Q: The target is a DUF2284 domain-containing protein from the TACK group, with this sequence: MAKKLKNHLLNKTDLVNLNLKWLAVLKSLTKFATELGATDARIISTNDVIVEHRVVLKCKYWCSQYGINRSCPPRVPSVEEFRSILKEYEYVMAIIFKSSAEVSANATDLLTCREALGVHKEMKELENFYKIWEEDKRKAHEALLKLEKFAFTKGFPFALGLRAGSCNICPKCDVTKPCVHPEMLRFSPESVGINLIKTLKNARMSLNVPISKLGEKPNIVMMLLIT

The starting minibinder is: MKKKLSEEQDDLFMDFLAGRSASYMSEGLELIKNDDNDEYMKKNLTPEEYKLYKEAKKKVKESDDLLDAFEILNKFILEVLQRYEQ

A: All structures and effects of sequence changes discussed here are computed predictions, not measurements.

Q: What happens with the binder replacements E27→F, F70→K and N74→F?

A: Originally, E27 grazes target K3, F70 rests on target L23 and Y91, and N74 lies against target N19 and L20, hydrogen-bonding to N19. Predicted binding is far weaker, so the starting design remains the parent. The binder shifts and loses two backbone hydrogen bonds to target Y91. K70 keeps only target L23, while F74 meets target N19, L20 and L23. A charge on this greasy patch may be the problem.

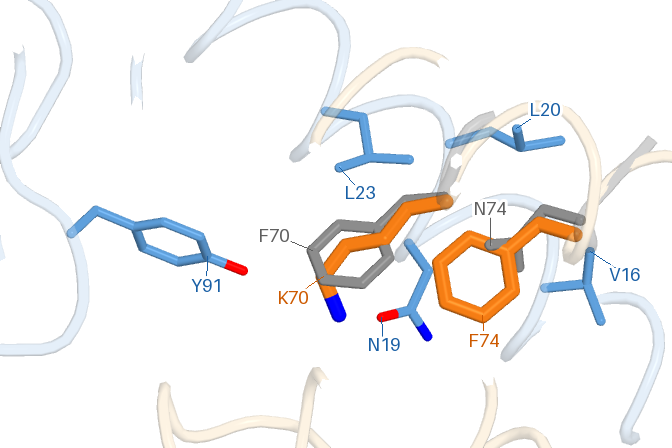
N74→F and F70→K near target N19, L20, L23 and Y91, with old side chains gray, new ones orange and target residues blue. Here and below, any dashes link polar atoms that lie close in one sampled model; the text counts only contacts that most of the models share.

Q: What about D10→E, E27→Q and Q86→S?

A: D10 packs and forms a salt bridge with target K12, E27 brushes target K3, and Q86 touches target N11 and T13 while hydrogen-bonding to the target backbone at K12 and T13. This mutant has weaker predicted binding. E10 keeps the salt bridge, Q27 has no steady partner, and S86 hardly reaches target T13. Serine is probably too short to supply glutamine's hydrogen bonds.

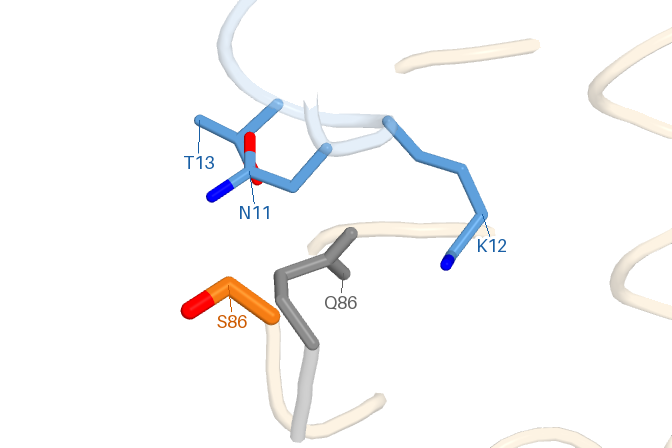
Q86→S beside target N11, K12 and T13.

Q: And A22→L, D64→Y and D68→G?

A: A22 sits against target E90 and Y91. D64 has a backbone hydrogen bond to target R42 and a salt bridge to target R204, and D68 pairs with target K27. Predicted binding weakens. L22 touches only target Y91, Y64 merely leans on target R204, and G68 makes no lasting contact. Removing two salt bridges is a plausible cause.

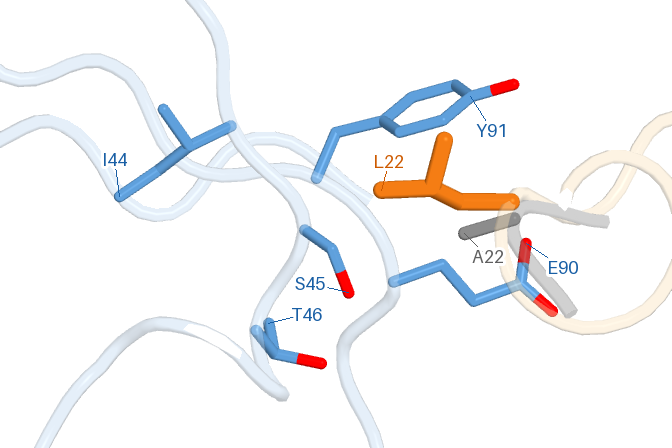
A22→L with target I44, S45, E90 and Y91.

Q: How do D15→E and Q86→S fare together?

A: D15 contacts target A2, and Q86 holds the target backbone at K12 and T13. The result is weaker predicted binding. E15 only skims target A2, and S86 has no stable contact. Both mutants carrying Q86→S suffer, which suggests the glutamine is useful, though neither isolates it.

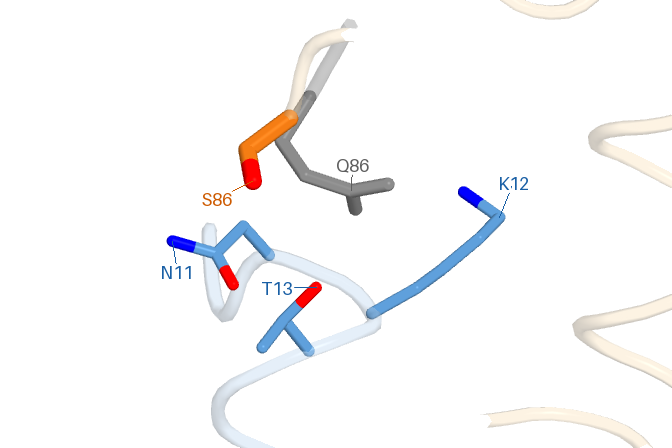
Q86→S and target residues N11, K12 and T13.

Q: What do L17→K and K75→D do?

A: L17 nestles against target K12 and V16, while K75 just reaches target L20. Binding is predicted to be much weaker, and no reliable arrangement of the complex emerges. Lysine at 17 would put a positive charge beside a hydrophobic valine and another lysine, a likely mismatch.

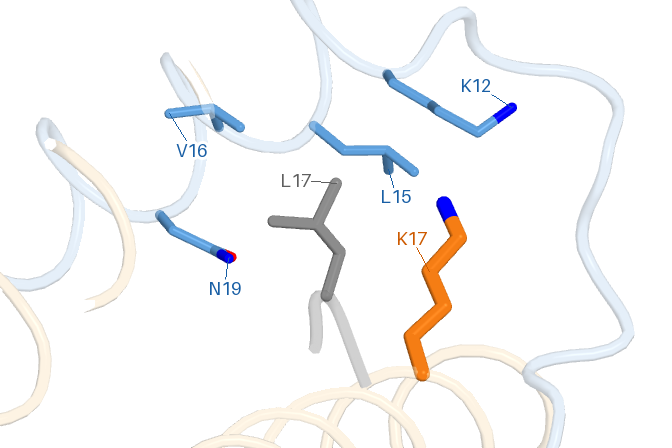
L17→K laid onto the parent's pose, with target K12, L15, V16 and N19.

Q: What comes of D15→N, A22→S and N74→D?

A: In the parent, D15 touches target A2, A22 meets target E90 and Y91, and N74 hydrogen-bonds to target N19. Predicted binding comes out weaker. In a shifted pose, N15 meets target L5, S22 touches target W22 while keeping its backbone bond to target Y91, and D74 only grazes target L20. With so much rearranged, the cause is unclear.

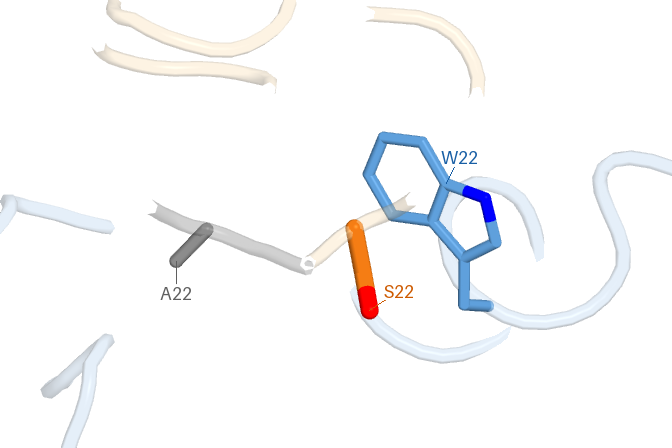
A22→S near target W22, with the parent laid onto the mutant's pose.

Q: And F70→W, E71→D and N74→K?

A: F70 covers target L23 and Y91, E71 forms a salt bridge with target K27, and N74 contacts target N19 and L20. Here predicted binding is far weaker, and the binder cannot be placed with confidence. Two larger side chains and a shortened acid on one helix face may spoil its fit against the target's helix.

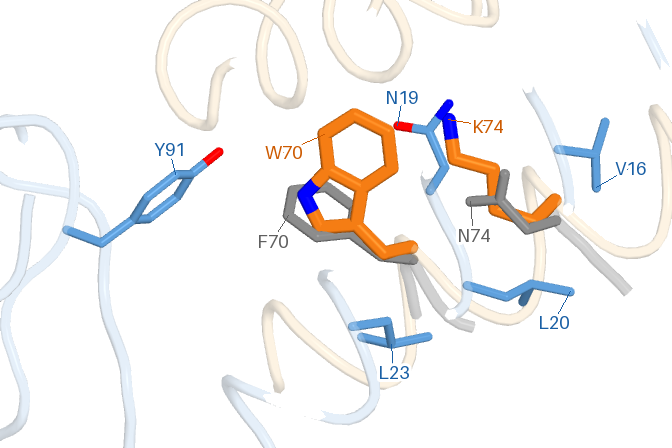
N74→K and F70→W with target N19, L20, L23 and Y91.

Q: What about M14→D, S21→T and M25→R?

A: M14 lies among target L5, K12 and L15, S21 brushes target E90 and Y91, and M25 rests on target N19 and L23. Predicted binding is stronger, and this mutant becomes the parent. D14 forms a salt bridge with target K12, T21 has no steady contact, and R25 skims target Y91. The new charge pair may outweigh the loss of two backbone bonds to target Y91, but no replacement can be credited alone.

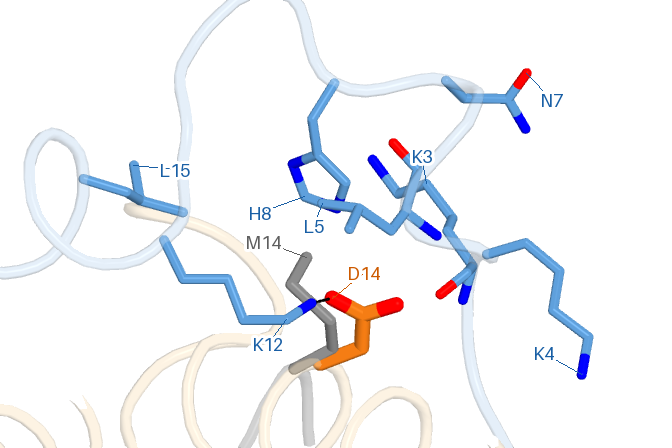
M14→D among target K4, L5, H8, K12 and L15.

Q: How do G28→S and I77→L compare with that parent?

A: G28 has no regular target contact, and I77 touches target V16. This pair gives stronger predicted binding, so both carry forward into the parent. S28 still has no partner, and L77 still touches target V16. Elsewhere, binder D10 regains packing with target K12, binder N74 reaches target V16, and binder D64 bonds through its backbone to target R42. The helices may settle better, though the replaced residues' own contacts do not explain the gain.

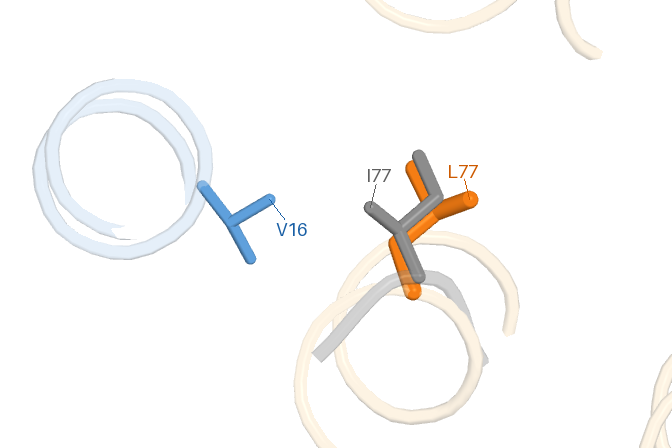
I77→L beside target V16.

Q: What happens with L17→V and L31→K?

A: L17 now contacts target K12, L15 and V16, while L31 has no steady target partner. Predicted binding turns weaker. V17 retains target L15 and V16 but loses K12, and K31 stays off the interface. Valine may fill the site less well, or the lysine may disturb the binder's own packing.

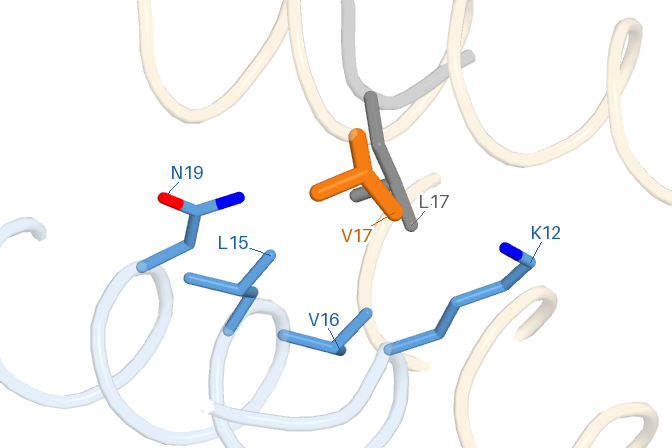
L17→V with target K12, L15, V16 and N19.

Q: And L17→V with S26→N and D35→G?

A: Of the original three, only L17 consistently touches the target, at K12, L15 and V16. Again predicted binding is weaker. V17 loses target K12, N26 gains a hydrogen bond to target S45, and G35 adds no contact. The shared valine is a suspect, although glycine could also loosen its helix.

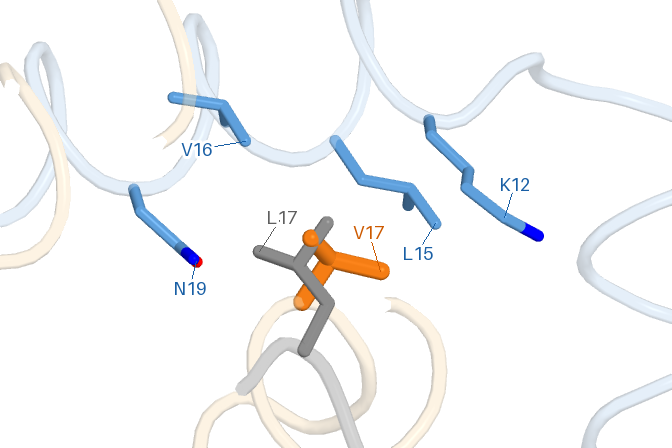
L17→V facing target K12, L15, V16 and N19.

Q: What about D10→L, L17→V and N74→D?

A: D10 pairs with target K12, L17 touches target K12, L15 and V16, and N74 meets target V16, N19 and L20. Predicted binding is about unchanged, and the parent stays. L10 moves to target H8, V17 keeps target L15 and V16, and D74 keeps only target L20. Binder D11, D14 and D15 gain polar links to target H8, N7 and K6, respectively. These may offset the losses, so any cost of valine seems to depend on context.

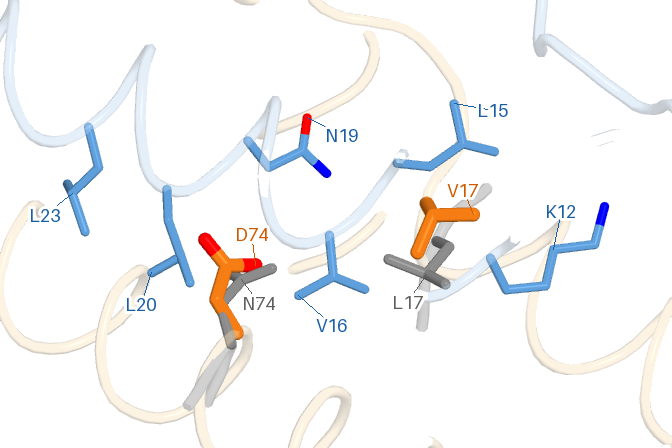
L17→V and N74→D with target K12, L15, V16, N19 and L20.

Q: What follows from A22→G, R25→Q and L77→F?

A: In this parent, A22 rests on target E90 and Y91, R25 on target W22, and L77 on target V16. The prediction is weaker binding. G22 trades its packing for a backbone hydrogen bond to target E90, Q25 only brushes target W22 and Y91, and F77 scarcely meets target V16. Looser packing at all three sites probably contributes.

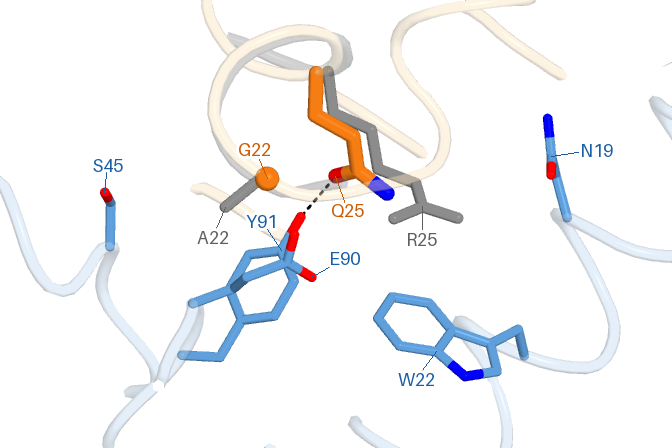
R25→Q and A22→G near target W22, E90 and Y91.

Q: How about L5→Q, D64→Y and L67→W?

A: L5 touches target K12, D64 engages target R42 and R204, and L67 fits among target L23, L26, K27 and I43. Predicted binding becomes much weaker, with no trustworthy pose to inspect. Tryptophan may be too bulky for the leucine's pocket, though D64→Y also appears in an earlier unfavorable mutant.

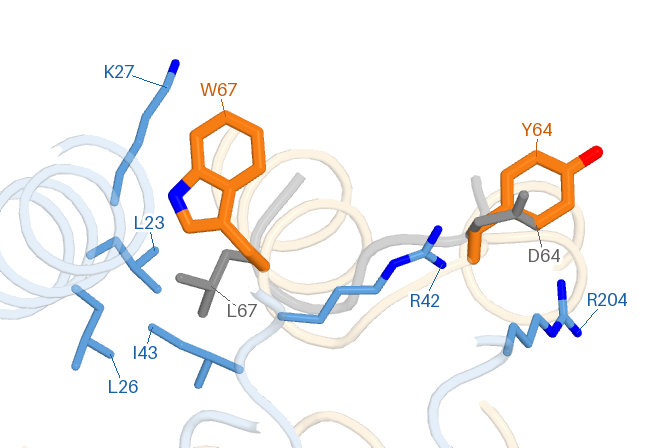
L67→W and D64→Y with target L23, L26, K27, R42, I43 and R204.

Q: And L5→I, E71→A and L81→E?

A: L5 and L81 both lie against target K12, and E71 pairs with target K27. Far weaker binding is predicted, and the binder's placement is uncertain. Alanine cannot form the salt bridge, and glutamate may be a poor substitute for a leucine that presumably contacts the lysine's hydrocarbon stem.

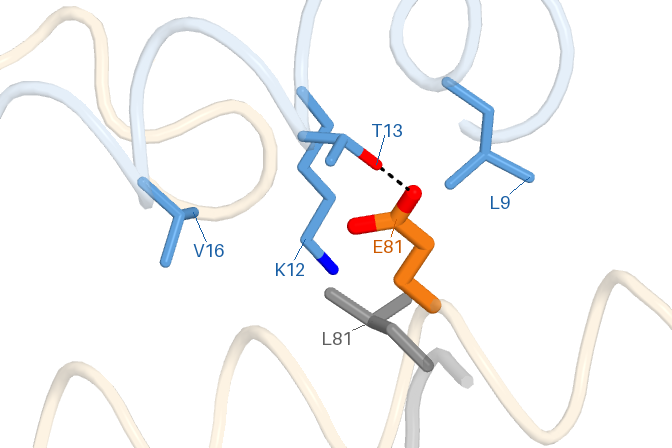
L81→E near target L9, K12, T13 and V16.

Q: What do A22→Y and D68→S give?

A: A22 tucks against target E90 and Y91, and D68 forms a salt bridge with target K27. Predicted binding is weaker than the parent's. Neither new residue holds a target contact, and binder L17 and L67 lose target V16 and L23, respectively. Tyrosine probably does not fit alanine's space, and the missing charge pair may add to the cost.

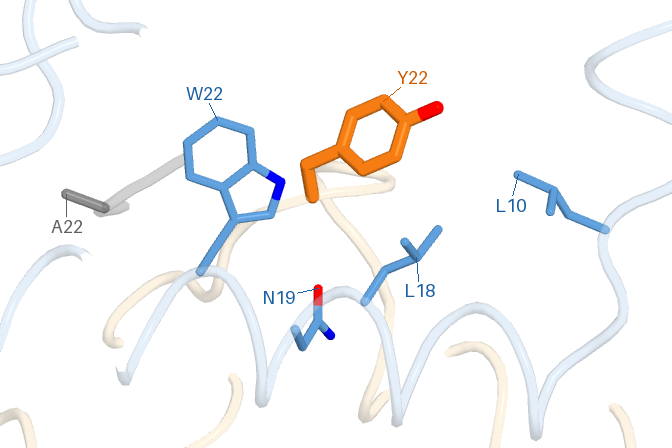
A22→Y near target L10, L18, N19 and W22, with the parent laid onto the mutant's pose.

Q: What about D10→S, N74→F and E79→D?

A: D10 pairs with target K12, N74 touches target V16, N19 and L20, and E79 has no steady target contact. Predicted binding stays much the same, so the parent is kept. S10 hydrogen-bonds to target K12, F74 lies on target N19, L20 and W22, and D79 remains unengaged. Aromatic packing may compensate for asparagine's lost hydrogen bond. This also hints that F70→K matters more than N74→F in the first mutant, although the parents differ.

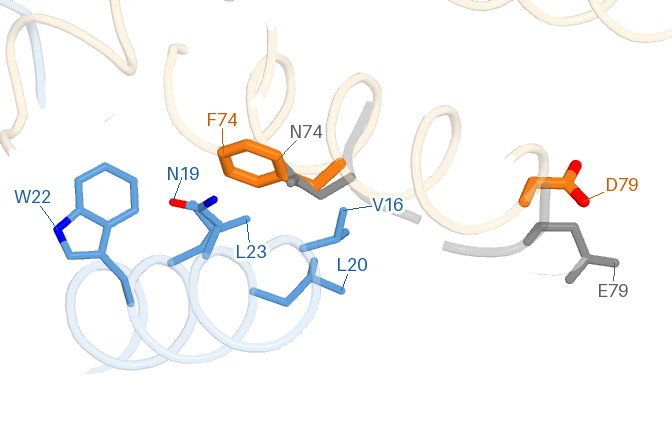
N74→F and E79→D with target V16, N19, L20, W22 and L23.

Q: Which design is best overall?

A: The one carrying M14→D, S21→T, M25→R, G28→S and I77→L, which has a confidently modelled interface and far stronger predicted binding than the start. Its sequence is: MKKKLSEEQDDLFDDFLAGRTASYRSESLELIKNDDNDEYMKKNLTPEEYKLYKEAKKKVKESDDLLDAFEILNKFLLEVLQRYEQ

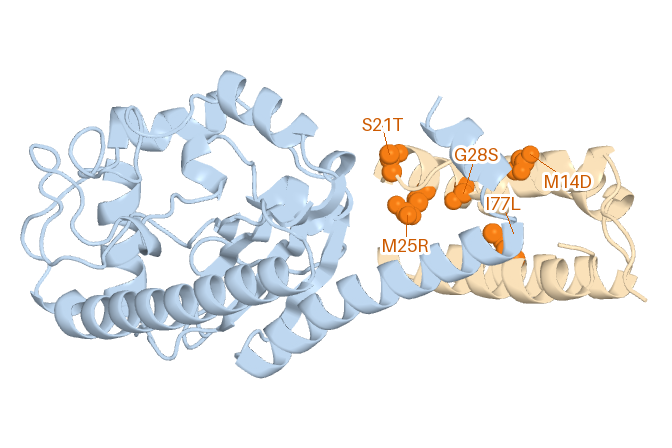
The whole final complex, with the target pale blue, the binder pale orange and side chains that differ from the start as orange spheres.

Q: What does this target want from a binder?

A: The predictions favor surrounding target K12 with acids at binder positions 10 and 14 and hydrophobic side chains at 5, 13, 17 and 81. They also favor leucines at 17 and 77 against target V16, and binder L67 and F70 against target L23. Around that core, the preferred design keeps acids at 68 and 71 for target K27, aspartate at 64 near target R42 and R204, alanine at 22 against target E90 and Y91, and glutamine at 86.

Binder positions 10 and 74 tolerate change in some combinations. The predictions disfavor mutants that put charge at 17, 70 or 81, add bulky rings at 22, 64, 67 or 77, or remove the acids facing target K27. Since every mutant combines replacements, each of these single-position preferences remains an inference.